Engineer: The target is a DUF2007 domain-containing protein from an Armatimonadota bacterium.
Target sequence: MDMRWYILGERERQRIGQFVAVAAAYDDMTATLVRDHLLQNGIDAAFPPVFTLYWSKPTRIWVHADDEAEALRLLEELRARWVSN
Starting antibody, heavy and light variable domains: VH: QVQLKESGPGLVAPSQSLSITCTVSGFSSSFYEDHWVRQPPGKGLEWLGVISFFEEKVYNSALMSRLSINRDNSKSQVFLKLNSLQTDDTAIYYCARVESSLYSYLGYWGQGTLVTVSA VL: DIQMTQSPASLSASVGETVTITCRASENIRNYLAWYQHKQGKSPQLLVYNANNLAEGVPSRFSGSGSGTQFSLKINSLQPEDFGSYYCQHYFKPPGTFGGGTKLEIK

Predicted starting complex, target first:
């Protein structure tokens, strides 16, 4: 069981309107760290609101579709730092 | 600074429809969730409904047959419509926006607009 | 829908007293509970979020506690500006219902 986070593969990147899911996390602290990494690097990012039909575990992190490529690059950098001990 | 302002009709006759516009300024995120809340005279706060940034809508079950919420992102506006008005729909109507993107507590509130339903 | 039962419905107190308002949820809502202050003629104002976190600018004489189904708002050393109405609200799942409110009046 993975209690951390992962980058969503192409077929897992759900799209709703102008937004796309790019990552998922299994706990609130990890989800917050992942979203904040995007925010600190200028990418607006959010969790699904509690009042959405899209609320699920693991928690998905959403960005604007125009930011998808840059978000994915930033997430790859974060993943590399995360596993480096 | 984030500001919300409701604009409504003031006085409306029974059986007609109510339309209220909430205009939002000063909010920089694309990820916003807007709620409608009302307070009848001498009574408490009553949650009416929500529209998410996915345009998904959830309504108070007691009102859902008469209620609709819509948004126009190009104008930064959220709309409340309530059909088949009765005198007990008289209330101050508020729009509110979620402060945190993780939790749906209401950190930003409009000033409220009084709507009186009277013959 | 989750029912929020708030008590007392009204409360009279003097400046300097300490008061406690309670809120009970009909099912487990973890810590997804907020408290609002609502003075007549004003907009509601967030006081506490996630059960025990003070919103920015809220005086430290306010405190929230509880989890699960039982929650409290405590106001130490009441000030004249604290009189008004208080509401709890959950945001655990739709719909996010309010408690019935507590009107806090000067004695």
């Amino acid at each position: 069981m993975d209690m951390r986070w992962y980058i969503l593969g192409e077929r897992e990147r759900q799209r709703i309107g102008q937004f796309v899911a790019v990552a998922a996390a299994y706990d609130d602290m990890t989800a917050t760290l992942v979203r904040d990494h995007l925010l600190q690097n200028g990418i607006d990012a959010a969790f699904p609101p509690v009042f959405t039909l899209y609320w699920s575990k693991p928690t998905r992190i959403w960005v604007h579709a125009d930011d998808e490529a840059e978000a994915l690059r930033l997430l790859e950098e974060l993943r590399a730092r995360w596993v480096s001990n | 600074q984030v500001q919300l302002k409701e604009s409504g009709p003031g006085l409306v006759a029974p059986s007609q429809s109510l339309s209220i516009t909430c205009t939002v300024s000063g909010f920089s995120s694309s990820f916003y969730e807007d709620h409608w809340v009302r307070q009848p005279p001498g009574k408490g706060l009553e949650w009416l409904g929500v529209i998410s940034f996915f345009e998904e809508k959830v309504y108070n079950s007691a009102l859902m047959s008469r209620l609709s919420i819509n948004r126009d992102n190009s104008k930064s506006q959220v709309f409340l419509k309530l059909n088949s008005l009765q005198t007990d729909d008289t209330a101050i109507y508020y729009c509110a926006r979620v402060e945190s993107s993780l939790y749906s507590y209401l950190g930003y509130w409009g000033q409220g607009t009084l709507v009186t339903v009277s013959a | 829908d989750i029912q929020m039962t708030q008590s007392p419905a009204s409360l009279s107190a003097s400046v300097g007293e300490t008061v406690t308002i309670t809120c009970r949820a009909s099912e487990n809502i973890r810590n997804y509970l907020a408290w609002y202050q609502h003075k007549q003629g004003k907009s509601p104002q967030l006081l506490v979020y996630n059960a025990n976190n003070l919103a920015e600018g809220v005086p430290s004489r306010f405190s929230g506690s509880g989890s699960g189904t039982q929650f409290s708002l405590k106001i130490n050393s009441l000030q004249p500006e604290d009189f008004g109405s208080y509401y709890c609200q959950h945001y655990f799942k739709p719909p996010g219902t309010f408690g019935g409110g507590t009107k806090l009046e000067i004695k």
What are the answers based on?

Analyst: The structures are computed models, and each verdict on binding comes from a model's scoring of the interface, not from a measurement.

Engineer: The starting design is the first incumbent. Might a mutant with heavy Phe31 to Tyr, heavy Phe53 to Tyr, heavy Leu102 to Asn and light Phe92 to Tyr be expected to bind more poorly?

Analyst: Yes, much poorer binding is predicted, so the incumbent stays. In it, Phe31 on the first heavy loop lies against the target's Phe19, Ala45, Ala46, Trp62 and Val63, and Phe53 on the second meets Phe19, Ala46 and Pro49. Leu102 on the third touches Phe47, while light Phe92 only grazes Val50. The mutant has no reliable modelled pose, so its new contacts are unknown. Adding polar groups to a greasy patch may be costly, but the blame can't be divided.

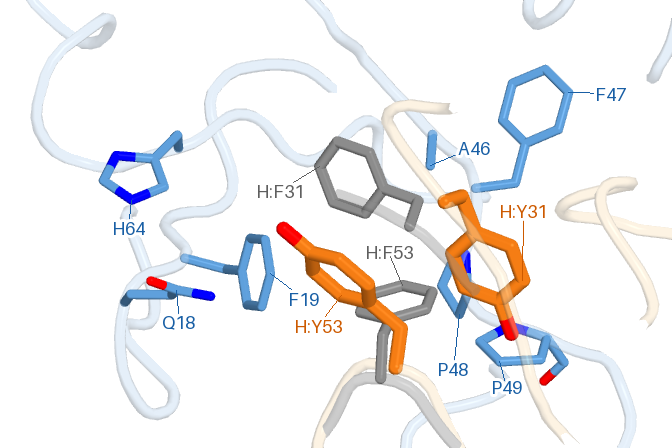
Heavy Phe31 to Tyr and Phe53 to Tyr, laid onto the earlier design's pose near target Phe19, Ala46 and Pro49, with old side chains gray, new ones orange and target residues blue. These views use one predicted model apiece and draw its polar contacts as dashes; the text follows the consensus of the predictions, so the two can differ.

Engineer: If the binder carried heavy Ser30 to Leu, heavy Glu33 to Phe, heavy Ser104 to Val and light Phe92 to Met, would its binding get stronger?

Analyst: No, it is predicted to weaken, and the incumbent stays. Ser30, on the first heavy loop, gives a backbone hydrogen bond to the target's Asp44, and Ser104 on the third touches Phe51. Glu33 and light Phe92 make only glancing contact. This mutant's pose is also unreliable, so the contacts can't explain the drop.

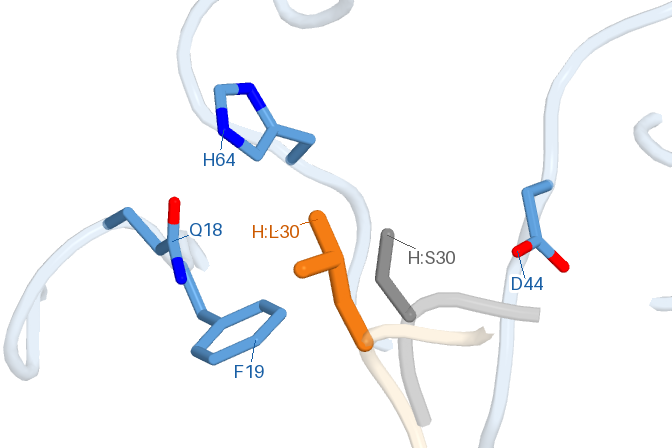
Heavy Ser30 to Leu, with target Phe19, Asp44 and His64.

Engineer: Compared with the incumbent, does the mutant with heavy Phe31 to Asp and heavy His35 to Tyr have improved binding?

Analyst: No, predicted binding declines sharply, and the incumbent stays. Phe31 sits among hydrophobic residues and beside the target's Asp44; His35 touches Phe51. The new pose can't be trusted, but a negative charge at 31 would probably suit neither the greasy surroundings nor the acidic neighbor. The part played by Tyr35 is unclear.

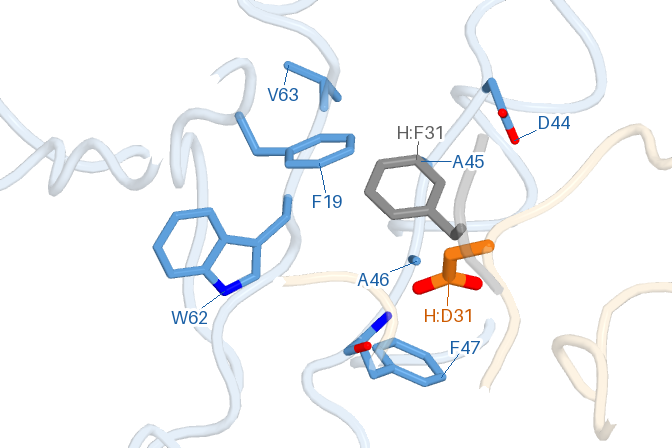
Heavy Phe31 to Asp, laid onto the earlier design's pose, with target Phe19, Asp44, Ala45 and Trp62.

Engineer: What's the effect of heavy Leu102 to Tyr alone?

Analyst: Negative, by prediction, so the change is not kept. Tyr102 holds on to the target's Phe47 and adds both contact and a hydrogen bond with Asp28. Elsewhere, heavy Phe53 loses Pro49. The gains at 102 look favorable, so the contacts don't really explain the result.

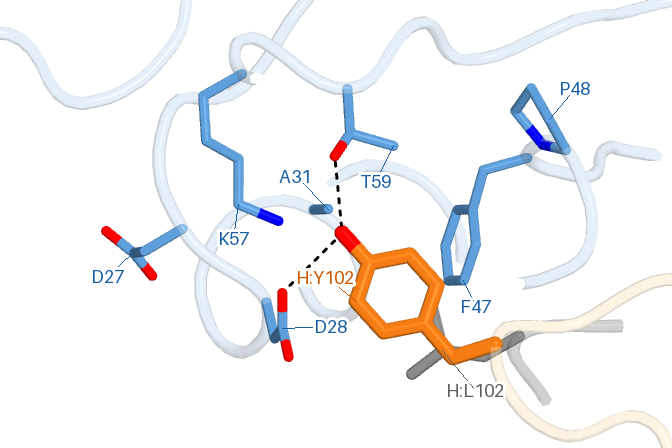
Heavy Leu102 to Tyr, with target Asp28, Phe47 and Thr59.

Engineer: Might heavy Phe54 to Leu, on the second heavy loop, be expected to bind more poorly?

Analyst: No; better binding is predicted, and this mutant becomes the incumbent. Leu54 keeps the target's Ile16, Phe19 and Trp62, giving up only Tyr54. Nearby, heavy Phe31 gains His64 and Phe53 gains Trp62 while losing Pro49. Light Tyr32 gains a hydrogen bond to Asp28 as heavy Tyr103 loses one, and Ser30's backbone bond to Asp44 goes. A smaller greasy side chain seems to suit this pocket and its neighbors.

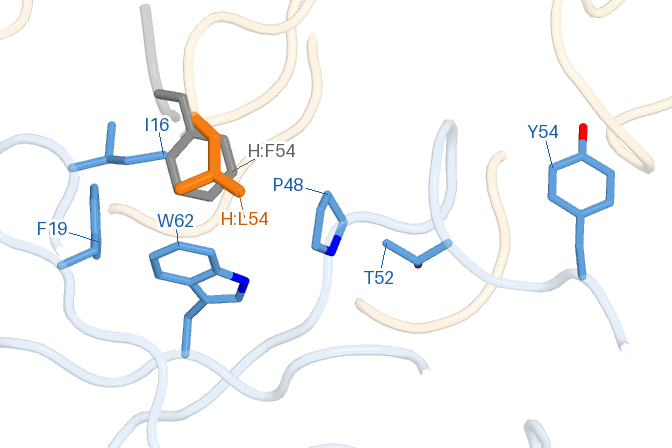
Heavy Phe54 to Leu, with target Ile16, Phe19, Tyr54 and Trp62.

Engineer: If the binder carried heavy Glu99 to Arg and heavy Ser101 to Asp, both on the third heavy loop, would its binding get stronger?

Analyst: Yes, stronger binding is predicted, and both changes are carried forward. Glu99 has no steady contact; Arg99 forms a salt bridge with the target's Asp44 and a hydrogen bond to the backbone of Ala45, though it lies near the like-charged Arg35. At 101, a hydrogen bond to Arg35 becomes a salt bridge. Opposite charges on both sides plausibly help, but the two changes aren't separated.

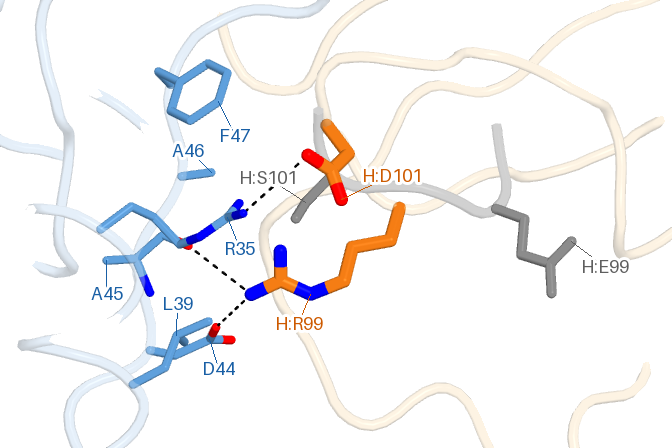
Heavy Glu99 to Arg and Ser101 to Asp, with target Arg35, Asp44 and Ala45.

Engineer: Compared with this incumbent, does light Lys93 to Ile, on the third light loop, improve binding?

Analyst: No, predicted binding is on a par, and the change is not adopted. Lys93 merely skims the target's Phe51, while Ile93 settles against Tyr54. One modest greasy contact apparently replaces little and adds little.

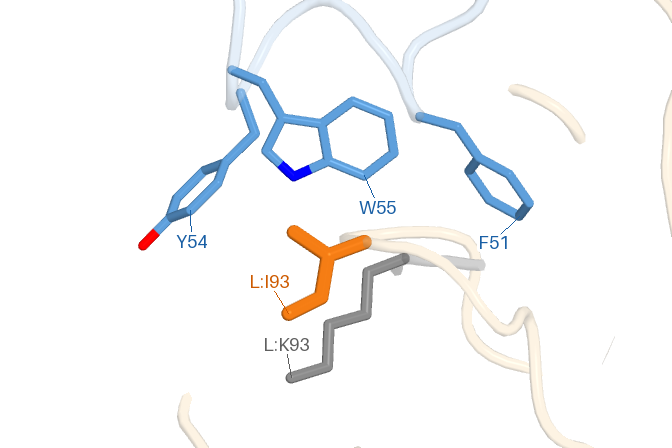
Light Lys93 to Ile, with target Phe51 and Tyr54.

Engineer: What's the effect of heavy Val58 to Tyr with light Phe92 to Tyr, Pro94 to Gly and Gly96 to Arg?

Analyst: Positive, by prediction, and all four changes join the incumbent. Heavy Tyr58 and light Tyr92, from positions without steady contact, reach the target's Phe51 and Leu53. Light Gly94 trades Pro94's contact with Phe51 for a backbone-to-backbone hydrogen bond. Light Arg96 touches Phe51 and hydrogen-bonds to the backbone of Val50. The added contacts fit the gain, but no single change can claim it.

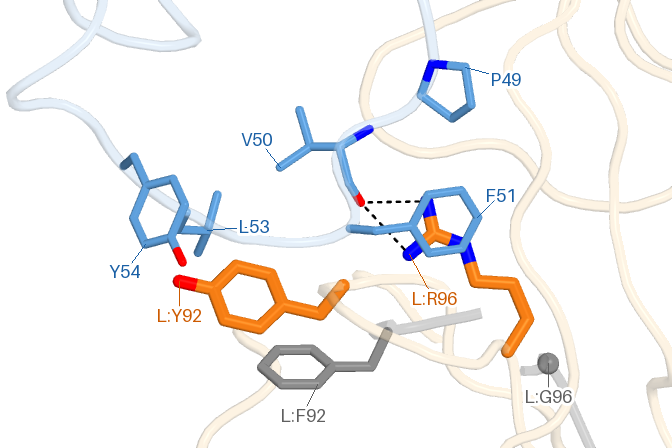
Light Phe92 to Tyr and Gly96 to Arg, with target Val50, Phe51 and Leu53.

Engineer: Might heavy Ser30 to Leu with heavy Ser52 to Tyr be expected to bind more poorly?

Analyst: Yes, poorer binding is predicted, and the incumbent stays. Leu30 keeps the target's Phe19 and adds His64; Tyr52 keeps Pro49 and adds Phe51. Yet Glu33 loses Pro49, Val50 loses Phe51 and Leu54 loses Pro48, all on the heavy chain. The larger side chains may disturb their neighbors, at more cost than their own contacts repay.

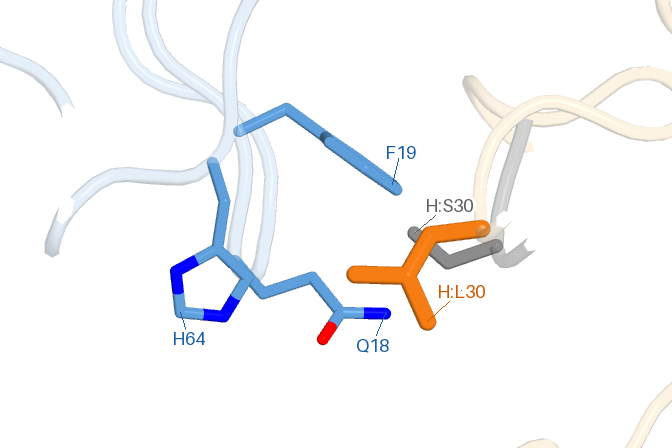
Heavy Ser30 to Leu, with target Phe19 and His64.

Engineer: If the binder carried heavy Leu102 to Arg and light Lys93 to Ile, would its binding get stronger?

Analyst: Yes, stronger binding is predicted, and both changes are carried forward. Leu102 already touches the target's Asp28, Phe47 and Val50. Arg102 keeps those, adds Thr59, and gains a salt bridge with Asp28 and a hydrogen bond to Thr32. Light Ile93 touches Phe51 as well as Leu53. Heavy Asp101 loses its salt bridge with Arg35. Positive charge facing Asp28 is a likely help; Ile93 was neutral alone, but in an earlier background, so its share remains open.

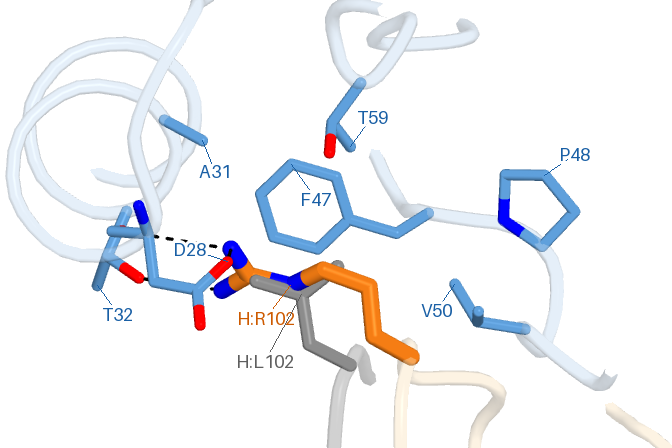
Heavy Leu102 to Arg, with target Asp28, Thr32, Phe47 and Val50.

Engineer: Compared with this incumbent, does the mutant with heavy Asp101 to Val and heavy Arg102 to Tyr have improved binding?

Analyst: No, predicted binding declines, and neither change is kept. Asp101 now makes only light contact, and Val101 finds the target's Ala46. Tyr102 keeps the hydrogen bond to Thr32 and contact with Phe47, and adds Arg35, but loses Val50, Thr59 and the salt bridge with Asp28. Losing that charge pair probably matters, though the changes come together.

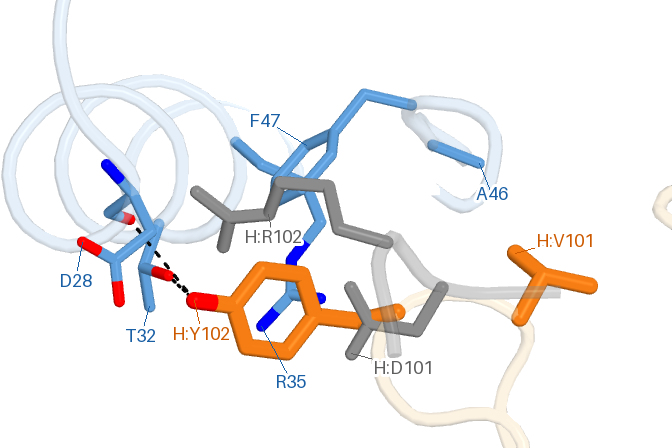
Heavy Asp101 to Val and Arg102 to Tyr, with the old binder laid onto the new pose near target Asp28, Thr32, Arg35 and Ala46.

Engineer: What's the effect of heavy Phe53 to Leu, heavy Glu56 to Leu, light Arg30 to Asn and light Gly94 to His?

Analyst: Negative, and strongly so by prediction; the incumbent stays. Phe53 spans the target's Phe19, Ala46, Phe47, Pro48 and Trp62, whereas Leu53 keeps only Phe19. Leu56 gains Phe51. Light Asn30 loses a salt bridge with Asp28, and His94 swaps a backbone hydrogen bond with Phe51 for contact with Pro49. Lost greasy surface and lost charge pairing both fit the fall, but can't be weighed apart.

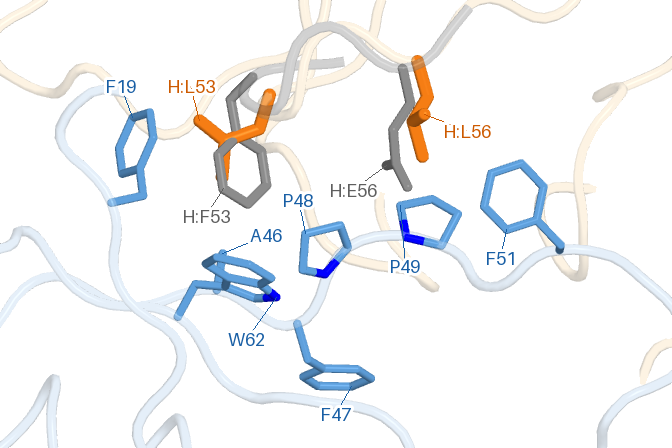
Heavy Phe53 to Leu and Glu56 to Leu, with target Phe19, Phe47, Phe51 and Trp62.

Engineer: Might heavy Phe31 to Leu with heavy Tyr103 to Lys be expected to bind more poorly?

Analyst: Yes, much poorer binding is predicted, and the incumbent stays. Leu31 keeps the target's Phe19, Asp44, Ala45 and Ala46 but misses Trp62, Val63 and His64. Lys103 loses Tyr103's contact with Val50. Leucine is greasy but lacks an aromatic ring, which may leave this patch underfilled; Lys103 may also contribute.

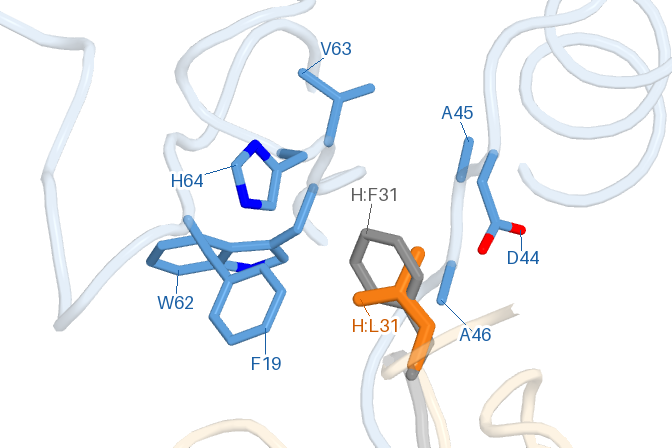
Heavy Phe31 to Leu, with target Phe19, Trp62, Val63 and His64.

Engineer: If the binder carried heavy Ser29 to Thr, Ser52 to Leu and Leu54 to Gln, plus light Tyr32 to Leu, would its binding get stronger?

Analyst: No, it is predicted to weaken greatly, and the incumbent stays. Thr29 preserves the hydrogen bond to the target's Asp44, and Leu52 preserves contact with Pro49. Gln54 keeps Ile16 but loses Phe19, Pro48 and Trp62; light Leu32 gives up a marginal contact with Asp28. A polar side chain at 54 seems a poor match for that greasy pocket, though it isn't tested alone.

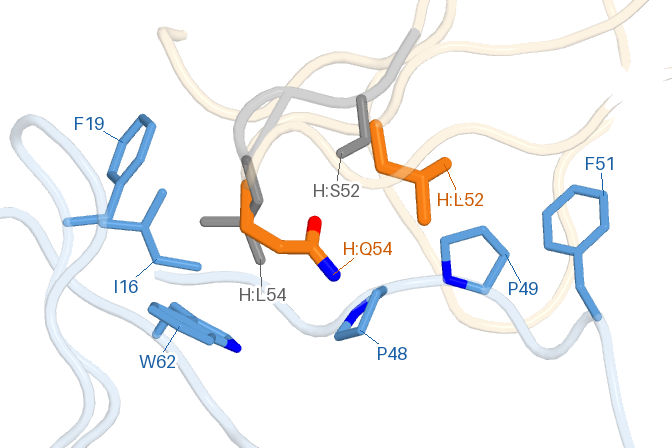
Heavy Ser52 to Leu and Leu54 to Gln, with target Ile16, Phe19, Pro49 and Trp62.

Engineer: Compared with the incumbent, does the mutant with heavy Tyr58 to Val and light Gly94 to Ser have improved binding?

Analyst: No, predicted binding declines, and the incumbent stays. Val58 still touches the target's Phe51, but light Ser94 loses the backbone hydrogen bond there. Farther off, light Arg30 loses its salt bridge with Asp28. The lost polar links may outweigh the few new contacts; the changes aren't separated.

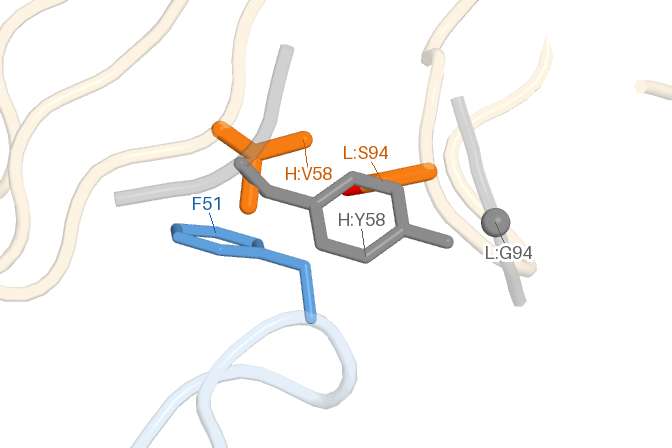
Heavy Tyr58 to Val and light Gly94 to Ser, with target Phe51.

Engineer: What's the effect of heavy Ser29 to Arg, Phe31 to Trp, Phe53 to Trp and Tyr103 to Phe?

Analyst: Negative, again by a wide predicted margin; the incumbent stays. Arg29 leaves the target's Asp44 for His64. Trp31 loses Trp62, and Trp53 loses Ala46, Phe47 and Pro48. Phe103 keeps Val50. The bulkier rings may fit less well where phenylalanine sits, but four changes share the result.

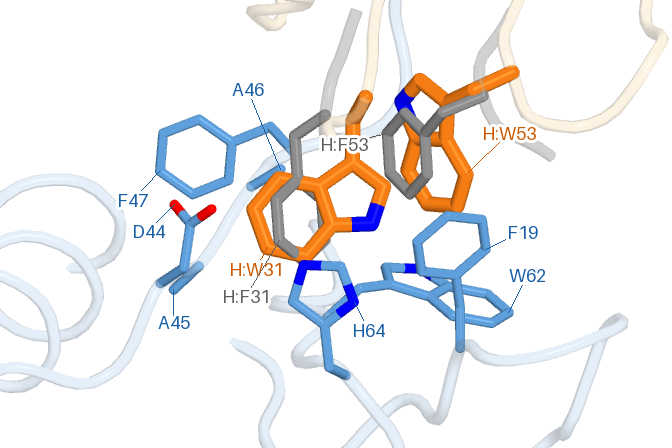
Heavy Phe31 to Trp and Phe53 to Trp, with target Phe19, Ala46, Phe47 and Trp62.

Engineer: Might heavy Phe31 to Met with light Gly94 to Asp be expected to bind more poorly?

Analyst: Yes, much poorer binding is predicted, and the incumbent stays. Met31 keeps most of its neighbors but loses the target's Trp62. Light Asp94 touches Phe51 without the backbone hydrogen bond, and heavy Arg102 loses its hydrogen bonds to Thr32 and the backbone of Asp28. The missing aromatic ring at 31 may matter, but these losses are mixed together.

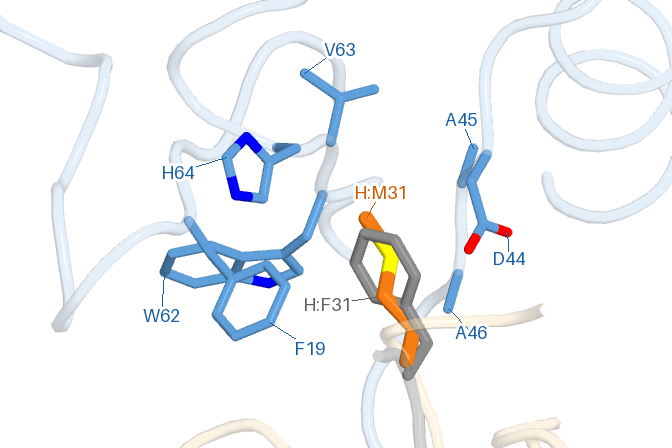
Heavy Phe31 to Met, with target Phe19, Ala46, Trp62 and His64.

Engineer: Which design is best overall?

Analyst: The incumbent carrying heavy Arg102 and light Ile93, with the earlier accepted changes, is the best. It is predicted to bind far better than the starting design.
Final antibody, heavy and light variable domains: VH: QVQLKESGPGLVAPSQSLSITCTVSGFSSSFYEDHWVRQPPGKGLEWLGVISFLEEKYYNSALMSRLSINRDNSKSQVFLKLNSLQTDDTAIYYCARVRSDRYSYLGYWGQGTLVTVSA VL: DIQMTQSPASLSASVGETVTITCRASENIRNYLAWYQHKQGKSPQLLVYNANNLAEGVPSRFSGSGSGTQFSLKINSLQPEDFGSYYCQHYYIGPRTFGGGTKLEIK

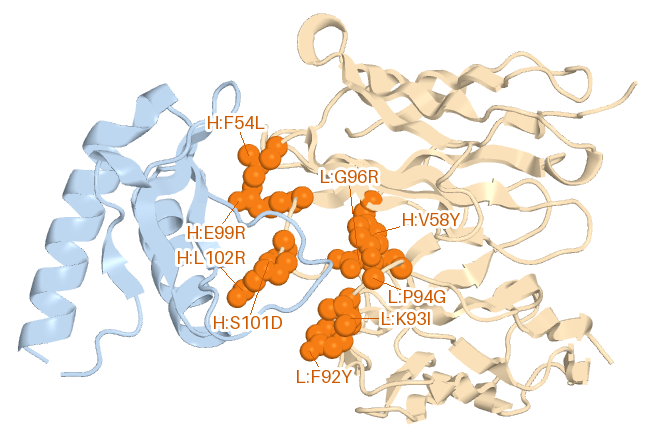
The whole final complex, with the target pale blue, the binder pale orange and the side chains that differ from the start shown as orange spheres.

Engineer: What does this target want from a binder?

Analyst: The predictions favor a greasy heavy-chain core flanked by well-placed charges. Phenylalanine is favored at heavy 31 and 53: every replacement tried there, whether polar, aliphatic or larger aromatic, falls in a much weaker mutant, though always alongside other changes. At heavy 54, leucine beats phenylalanine on its own, while glutamine appears in a losing group.

Around that core, the predictions favor heavy Arg99 facing the target's Asp44, and heavy Arg102 and light Arg30 facing Asp28. Heavy Asp101 arrived with Arg99, so its own value is uncertain. Tyrosine at 102 loses alone in the starting design and again, paired with Val101, later on.

Near Phe51, heavy Tyr58, light Gly94 and light Arg96 belong to a favored group; serine, histidine and aspartate at light 94 all fall in weaker mutants. Light Ile93 is acceptable, but neutral when tested alone. The things to avoid are polar or acidic side chains in the greasy core, loss of the charge pairs with Asp28, and bulk at heavy 30 and 52, where the evidence comes only from combined changes.